# Fitting an antibody to a charged helical surface

How can a binder cover a surface where arginine, lysine and aspartate lie among aromatic rings and small hydrophobic side chains? Burying a charge costs it its water, so the binder must offer polar partners while still fitting the nonpolar patches. A largely helical site on a DUF7344 domain-containing protein from Halobacteriales poses this problem.

Target sequence: MSGRTTGLAAWPSTADDADRLFAALGSASRREALAELGRRDDPAEVADLAASLAESTDRPDDADEVAVRLWHIDLPKLADLGLVTVDYGTRVAELTPDGRHAAAVTARHENGQ

Starting antibody Fv: VH: EVQLQESGPSLVKPSQTLSLTCSVTGDSIKKRYWSWIRKFPGNKLEYMGYINEFGDTYYHPSLKSRISITRDTSKNQYYLQLNSVTTEDTATYYCASRFPYVWGAGTTVTVSS VL: DIVLTQSPATLSVTPGDSVSLSCRASQSVDNGLHWYQQKSHESPRLLIKYASLLYSGIPSRFSGSGSGTDFTLSINSVETEDFGMYFCQQNEDIPATFGGGTKLEIK

Predicted starting complex, target first:
């Protein structure tokens, strides 16, 4: 990683950025979605994202419920906050640059950093 | 600034179809989610459903057999159709952007013989 | 459906009083709880989003708190223009639902 960016904590840098982060991270399902997207280098199909998130439970049949929630609730809210984009022709979600930062914050918080 | 305005009949007879138009200015209806909400006498609010930036719809389960939400992106309008109305459908109908909800002025529809 | 229960149903106060309005959800909605004001003959106006974030243009005397199932809207030093209906609304689960409202009225 370039040394230009690591020590600056470039995001959140404004009150609006902080509000968007607070809004996103206040929901367990949105935190989980951001963290899962952050573990991926590539855009994720919503079905694959849902399957990965459902594996945090004992039963895989939760994946259908997770997919419905992602498509109708979590991804739209994250998109409205400018943290993901959704290509609905392919049903693929991808972090924006701000979303990548939010995901990194989510991962640091979960690891106790 | 996004503004929404409902239009349609103020009086509909039982068993007929209620049809309302929401005209949107200040934003494209190809973006975001666009909702219909109604307020009954006695101040009870009911979320009826939405149409999203992809053309997908969601309908409240209690209305699913009677409701249709459509759009005309060339006119920047979206529509509510509610079939087989009864006096219990008497309400003030609002169009609203999905979150944060920017509400239209509302239009009162009375269902009466 | 998630049921939102607002209390009290009516709150009678004198301008200058500080008040708190309650919204309780039947199951957790995390921070997906929002507050609206509706005055007579007007459309609802968003006051607070995501439990505690003040919406643009809303006076700082309004504030929100809570998460999960218990939420509070507070008005510090009520002004005459604040009288009207207050609704909470959740959109963390489908379908989105509203509370029954609290009427804030002059004593």
């Amino acid at each position: 990683m370039s040394g230009r960016t690591t020590g600056l904590a470039a995001w959140p840098s404004t009150a609006d950025d902080a509000d968007r982060l607070f809004a996103a991270l206040g929901s367990a399902s949105r935190r989980e979605a951001l963290a899962e997207l952050g573990r991926r280098d590539d855009p994720a199909e919503v079905a694959d994202l849902a399957a990965s998130l459902a594996e945090s439970t004992d039963r895989p049949d939760d994946a259908d419920e997770v997919a419905v929630r992602l498509w109708h609730i979590d991804l739209p809210k994250l998109a409205d906050l400018g943290l993901v984009t959704v290509d609905y022709g392919t049903r693929v979600a991808e972090l924006t640059p701000d979303g990548r930062h939010a995901a990194a914050v989510t991962a640091r918080h979960e690891n106790g950093q | 600034e996004v503004q929404l305005q409902e239009s349609g009949p103020s009086l509909v007879k039982p068993s007929q179809t209620l049809s309302l138009t929401c005209s949107v200015t200040g934003d494209s209806i190809k973006k975001r989610y666009w909702s219909w909400i109604r307020k009954f006498p006695g101040n009870k609010l009911e979320y009826m459903g939405y149409i999203n930036e992809f053309g997908d719809t969601y309908y409240h389960p209690s209305l699913k057999s009677r409701i249709s939400i459509t759009r005309d992106t060339s006119k920047n309008q979206y529509y509510l159709q509610l079939n087989s109305v009864t006096t219990e459908d008497t309400a003030t109908y609002y169009c609203a952007s999905r979150f944060p909800y920017v509400w239209g002025a509302g239009t009162t529809v009375t269902v009466s013989s | 459906d998630i049921v939102l229960t607002q209390s009290p149903a009516t709150l009678s106060v004198t301008p200058g009083d500080s008040v708190s309005l309650s919204c309780r959800a039947s199951q957790s909605v995390d921070n997906g709880l929002h507050w609206y004001q509706q005055k007579s003959h007007e459309s609802p106006r968003l006051l607070i989003k995501y439990a505690s974030l003040l919406y643009s243009g809303i006076p700082s005397r309004f504030s929100g708190s809570g998460s999960g199932t218990d939420f509070t809207l507070s008005i510090n030093s009520v002004e005459t223009e604040d009288f009207g209906m207050y609704f909470c609304q959740q959109n963390e689960d489908i379908p989105a639902t509203f509370g029954g409202g609290t009427k804030l009225e002059i004593k």

All structures here, and every rise or fall in binding, come from computation and have not been checked by measurement. Binder residues are marked HC (heavy chain) or LC (light chain) and numbered sequentially along each chain; unmarked residues are the target's. Each step is compared with the baseline, the best design so far.

## The Tyr88 edge and LC CDR1

What happens with HC F54S and LC D30N, where HC Phe54 rests on Tyr88 and LC Asp30 touches Ser27 and hydrogen-bonds to the Ala28 backbone? Predicted affinity is about the same, and the baseline stays. HC Ser54 still meets Tyr88, while LC Asn30 loses the hydrogen bond. New contacts elsewhere, including HC Asp56 with Arg91, may compensate.

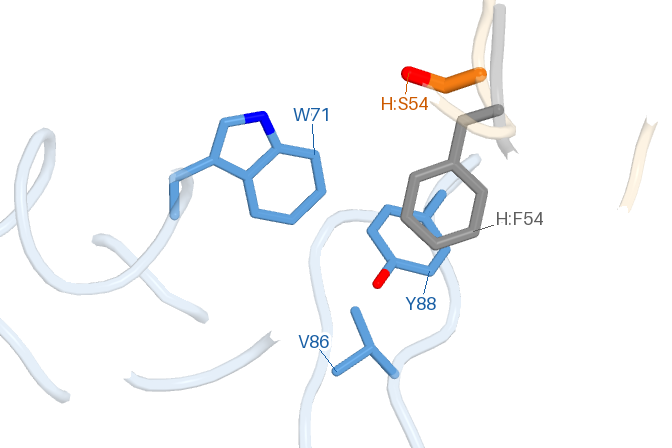
HC F54S near target Trp71, Val86 and Tyr88, with the old side chain gray, the new one orange and target residues blue. Dashes in these pictures mark polar contacts in a single prediction; the text follows the consensus of the predictions, so the two can differ.

What if HC F54L replaces that ring while LC G32D replaces a glycine that grazes Lys77? The calculation has no clear preference, so neither is kept. HC Leu54 reaches Trp71, Tyr88 and Arg91, and LC Asp32 forms salt bridges with Arg30 and Lys77. Neighboring LC hydrogen bonds disappear, perhaps cancelling the gain.

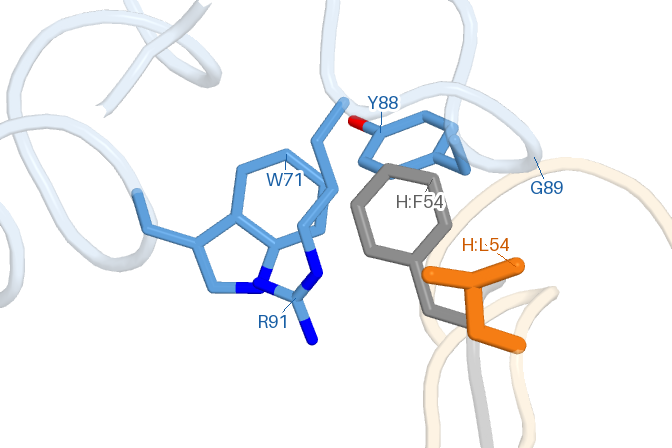
HC F54L near target Trp71, Tyr88, Gly89 and Arg91, with the old binder laid onto the new pose.

LC Asn31 hydrogen-bonds to Arg30 and the backbone of Phe22, Ala23 and Gly26. How does LC N31H fare, together with HC F54V beside Tyr88? The pair is strongly disfavored by the calculation and dropped, with no reliable placement on the target. Since HC position 54 accepts other side chains, suspicion falls on the histidine ring, which may not fit the amide's niche.

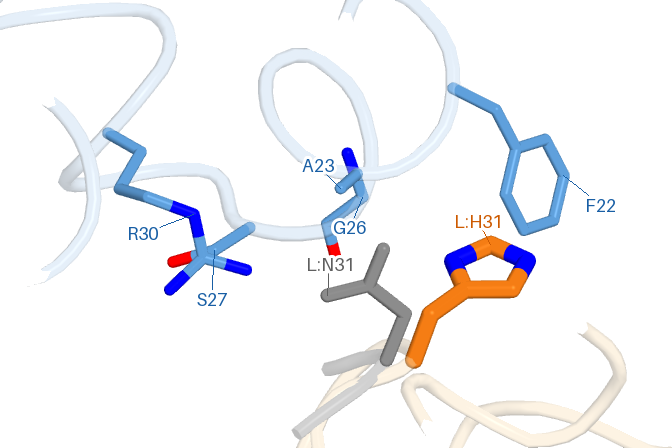
LC N31H near target Phe22, Ala23, Gly26, Ser27 and Arg30.

And LC N31M at the same spot, with HC R32H replacing an arginine that brushes Asp80? This variant underperforms badly in silico and is discarded, its binding geometry unresolved. Methionine cannot reproduce the amide's hydrogen bonds, a plausible but unisolated cause.

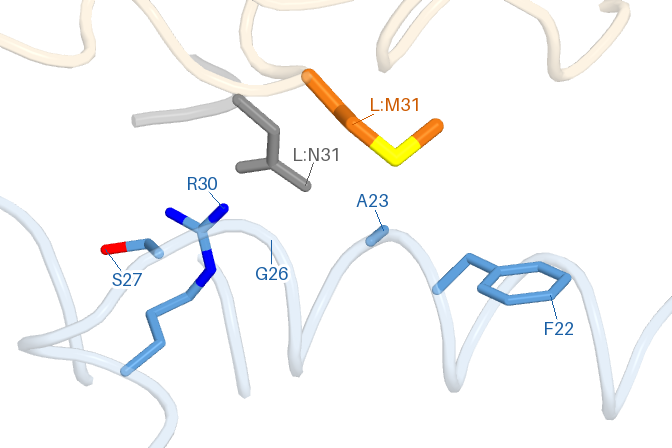
LC N31M near target Phe22, Ala23, Gly26, Ser27 and Arg30.

How about LC N31D in that network, plus LC I94L where isoleucine lies against His72 and Ile73? Predicted affinity is far lower, no dependable complex emerges, and the baseline stands. Aspartate has asparagine's shape but cannot donate hydrogen bonds to backbone carbonyls. These steps together suggest that the amide matters, although each includes another mutation.

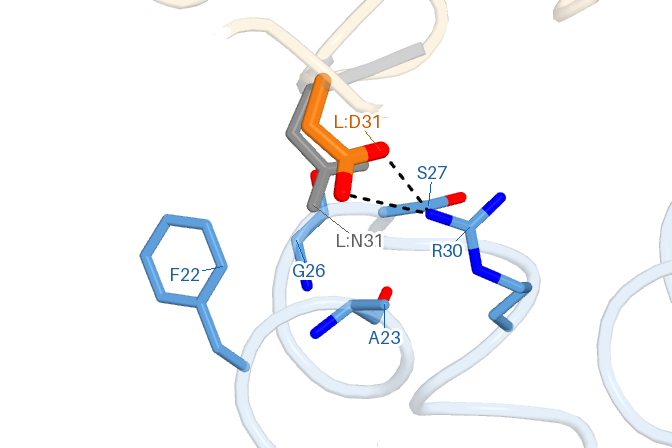
LC N31D near target Phe22, Ala23, Gly26, Ser27 and Arg30.

## The surface around Lys77

HC Tyr50 hydrogen-bonds to His72, HC Phe99 skims Asp80, and LC Tyr50 covers Ala23. What follows from HC Y50F, HC F99L and LC Y50S? They are predicted to destabilize the complex severely and are dropped. The model cannot settle on an arrangement, so the lost hydroxyl and lost rings cannot be weighed separately.

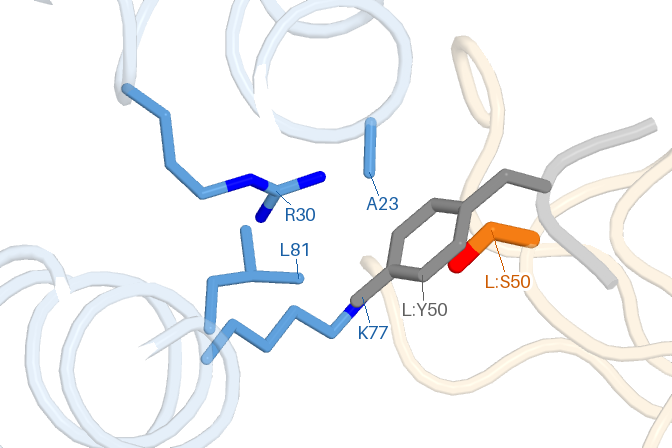
LC Y50S near target Ala23, Arg30, Lys77 and Leu81.

LC Glu92 pairs with Arg30 and Lys77, HC Tyr33 touches Pro76, HC Phe54 touches Tyr88, and LC Ser52 grazes Phe22. What do LC E92R, HC Y33D, HC F54W and LC S52V do together? The calculation heavily disfavors them, finds no trustworthy orientation, and leaves the baseline in place. Putting arginine among positive target groups is the likeliest problem, though the other mutations may contribute.

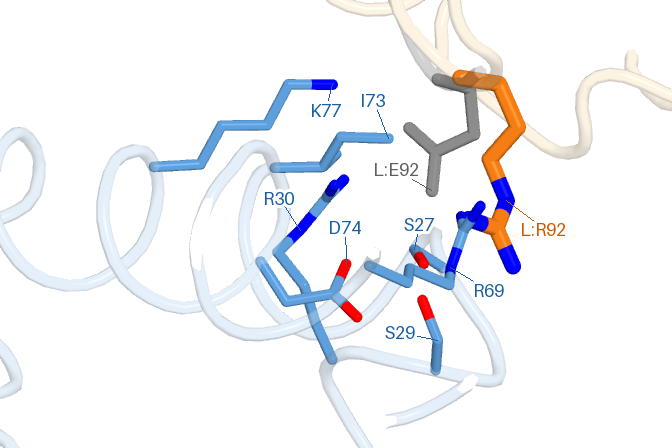
LC E92R near target Ser27, Ser29, Arg30, Arg69, Ile73, Asp74 and Lys77, with the variant laid onto the earlier pose.

What about LC N91S, where asparagine touches and hydrogen-bonds to Lys77, with HC F54S beside Tyr88? Predicted affinity hardly moves, and the pair is not kept. LC Ser91 gives up packing but retains the hydrogen bonds, suggesting that a smaller polar group can serve here.

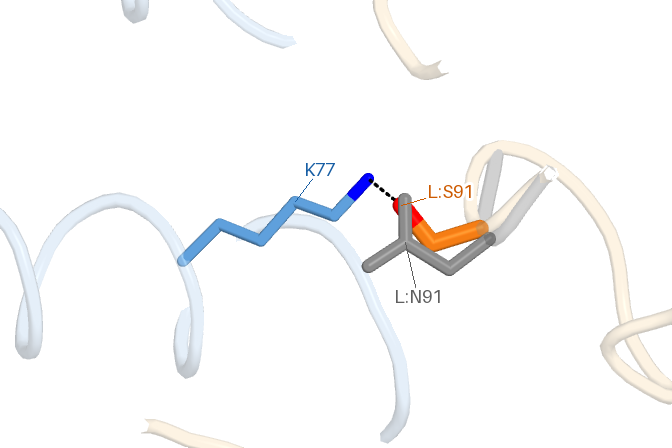
LC N91S beside target Lys77.

## LC CDR3 and the surrounding loops

HC Asn52 has no lasting target contact, and LC Ile94 meets His72 and Ile73. What comes of HC N52D with LC I94L? The pair is favored by the calculation and becomes the baseline. LC Leu94 keeps the same partners, and HC Asp52 just reaches Trp71. Elsewhere, HC Asp56 pairs with Arg91, HC Phe99 meets Pro76, and HC Tyr101 hydrogen-bonds to Asp80. Those contacts also arise in the first step without benefit, so they do not fully explain the gain.

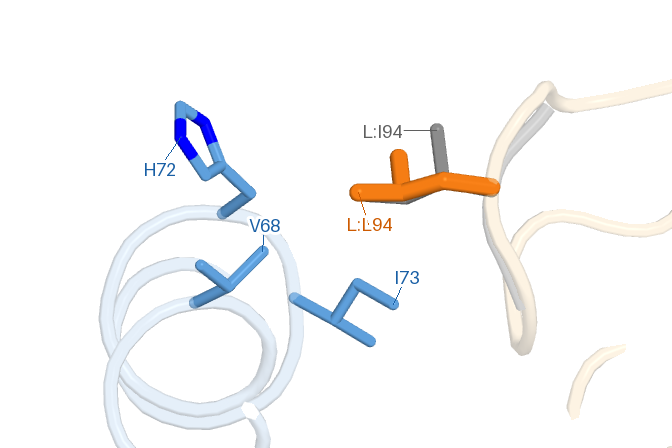
LC I94L near target Val68, His72 and Ile73.

What changes with LC S52A and LC D93E, whose original residues lightly touch Phe22 and the Arg69–Ile73 patch, respectively? The variant performs like the baseline in silico and is set aside. LC Ala52 makes no steady contact, while the longer LC Glu93 forms a salt bridge with Arg69. Such a bridge may only repay the cost of displacing water.

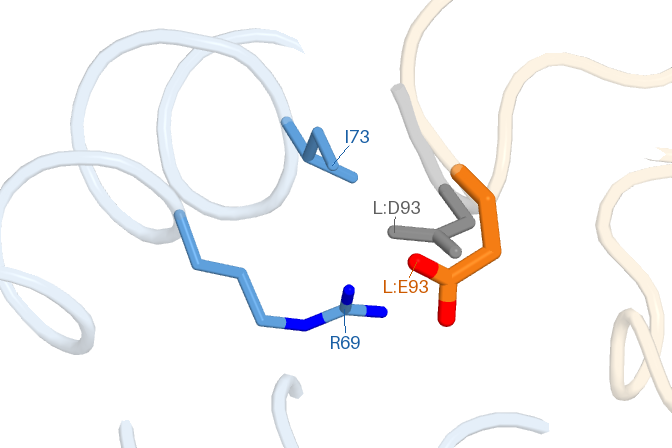
LC D93E near target Arg69 and Ile73.

In this baseline, LC Tyr50 lies against Ala23, Lys77 and Leu81, and LC Asn91 hydrogen-bonds to Lys77. How do LC Y50E and LC N91S compare? Predicted affinity is lower, so they are dropped. LC Glu50 gains salt bridges with Arg30 and Lys77 but leaves Leu81; LC Ser91 loses the backbone hydrogen bond, and HC contacts with Asp80 vanish. Given the earlier neutral result with LC N91S, charge seems a poor substitute for the ring.

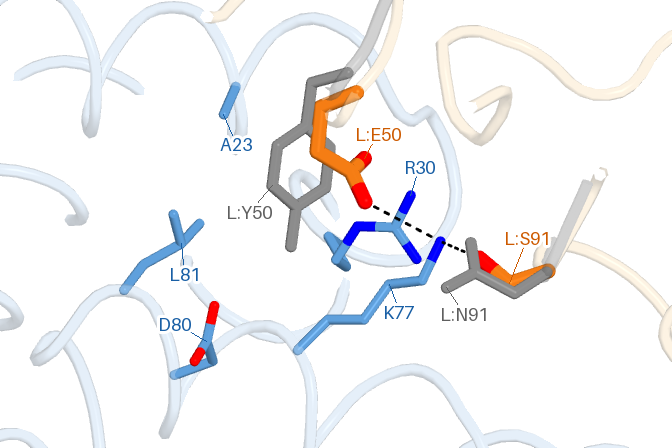
LC Y50E and LC N91S near target Ala23, Arg30, Lys77, Asp80 and Leu81.

What is the effect of HC Y33L and HC F54A, both at Tyr88, combined with HC F99Y at Pro76, Lys77 and Asp80, and LC L94I at His72 and Ile73? The set underperforms in silico and is not adopted. HC Leu33 lacks tyrosine's hydrogen bond to Tyr88, HC Ala54 loses touch with Gly89, and HC Tyr99 no longer meets Lys77. LC Ile94 keeps its partners, and no single loss can be blamed.

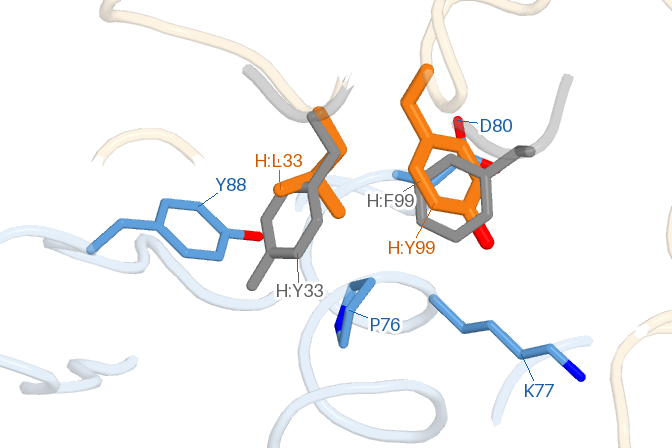
HC F99Y and HC Y33L near target Pro76, Lys77, Asp80 and Tyr88, with the old binder laid onto the new pose.

LC Gly32, LC Tyr50 and LC Asn91 all border Lys77. What results from LC G32P, LC Y50W and LC N91T? Predicted affinity is much lower, with no credible docking, and the baseline holds. A rigid proline, larger ring and branched side chain may together crowd the lysine's surroundings.

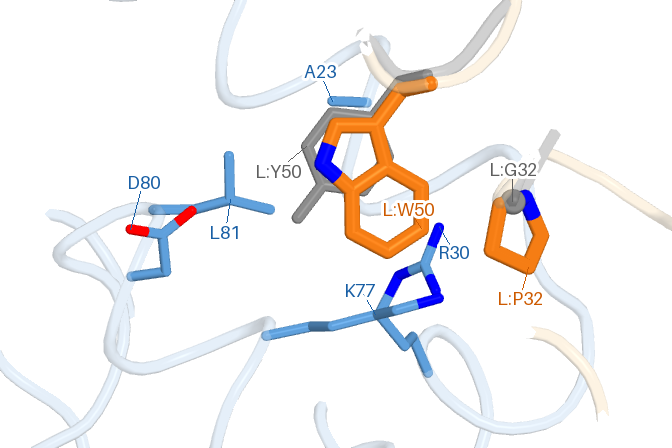
LC Y50W and LC G32P near target Ala23, Arg30, Lys77, Asp80 and Leu81, with the variant laid onto the earlier pose.

## The HC loops from Tyr88 to His72

HC Glu53 and HC Phe54 rest on Tyr88, and LC Asp93 grazes Arg69 and Ile73. What do HC E53P, HC F54G and LC D93E bring? They are predicted to stabilize the complex and form the new baseline. HC Pro53 and HC Asp52 meet Tyr88, HC Gly54 only brushes it, and LC Glu93 bridges to Arg69. That bridge brought no net gain earlier, so the proline–glycine pair may help by shaping the turn.

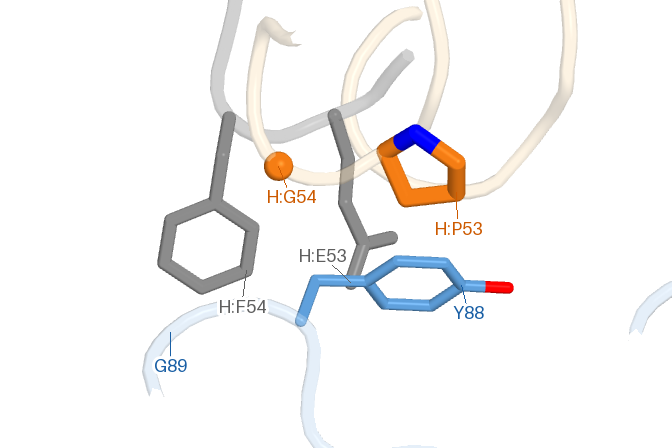
HC F54G and HC E53P near target Tyr88 and Gly89.

What about HC R32N, HC Y33S, HC P100I and LC S52A, where only HC Tyr33 has steady contacts, touching Pro76 and hydrogen-bonding to Tyr88? The variant outperforms in silico, and all its mutations enter the baseline. LC Ala52 and LC Leu53 now lie against Phe22, while none of the new HC residues holds a target contact. Nonpolar packing may help, but the contacts explain little of this gain.

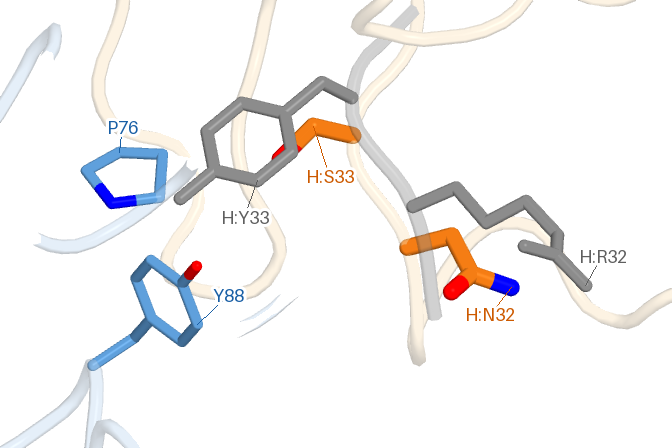
HC Y33S and HC R32N near target Pro76 and Tyr88.

HC Tyr50 hydrogen-bonds to His72, and HC Arg98 to its backbone. How do HC Y50I and HC R98F fare? The calculation disfavors them, and the baseline remains. HC Ile50 loses contact and HC Phe98 touches Ile73 instead, apparently too little to replace the polar hold on His72.

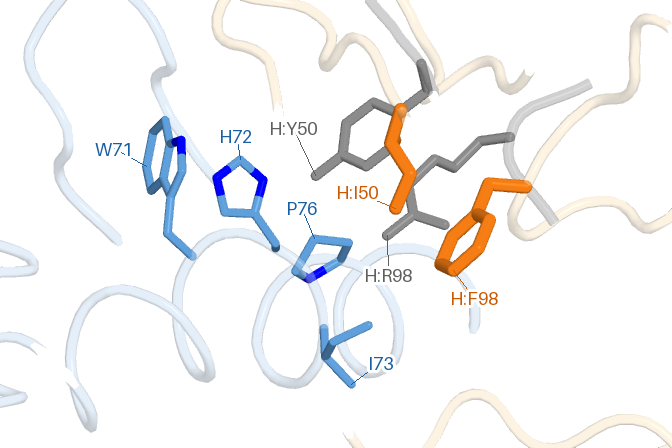
HC R98F and HC Y50I near target Trp71, His72, Ile73 and Pro76.

What follows from HC Y50S at His72, HC F99L at Pro76, Lys77 and Asp80, LC E93V at Arg69, and LC L94S at His72 and Ile73? These are predicted to destabilize the complex and are not kept. The HC Tyr50 hydrogen bond and Arg69 bridge disappear, HC Leu99 misses Lys77, and LC Ser94 only grazes Ile73. The combined losses probably outweigh a new bridge between LC Lys49 and Asp80.

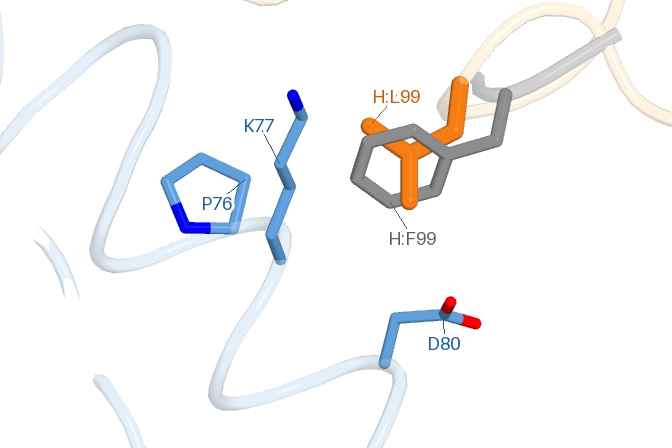
HC F99L near target Pro76, Lys77 and Asp80.

## The interface as a whole

The best design carries HC R32N, Y33S, N52D, E53P, F54G and P100I, with LC S52A, D93E and I94L. Its predicted affinity is far higher than at the start, and its interface is modelled with confidence.

Final sequence: VH: EVQLQESGPSLVKPSQTLSLTCSVTGDSIKKNSWSWIRKFPGNKLEYMGYIDPGGDTYYHPSLKSRISITRDTSKNQYYLQLNSVTTEDTATYYCASRFIYVWGAGTTVTVSS VL: DIVLTQSPATLSVTPGDSVSLSCRASQSVDNGLHWYQQKSHESPRLLIKYAALLYSGIPSRFSGSGSGTDFTLSINSVETEDFGMYFCQQNEELPATFGGGTKLEIK

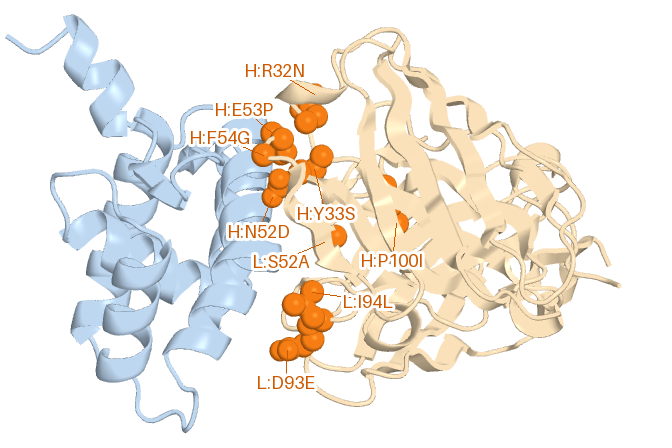
The final complex, with the target pale blue, the binder pale orange and side chains that differ from the start as orange spheres.

The predictions favor a polar core: an LC Asn31 amide against the Phe22–Gly26 backbone, an LC Glu92 carboxylate among Arg30, Arg69 and Lys77, and a small hydrogen-bonding residue at LC position 91. They favor HC Tyr50 and HC Arg98 holding His72, the rings of LC Tyr50 and HC Phe99 beside Lys77, and LC Leu94 against His72 and Ile73. HC Tyr101 at Asp80, HC Asp56 at Arg91 and LC Glu93 at Arg69 complete the polar contacts. At the edges, small nonpolar side chains suit Phe22, and a proline–glycine turn suits Tyr88 without an aromatic partner.

With the caution that mutations are always tested in groups, the predictions argue against replacing the LC Asn31 amide, reversing the charge of LC Glu92, crowding Lys77, removing the hydrogen bonds to His72, or trading the LC Tyr50 ring for extra salt bridges.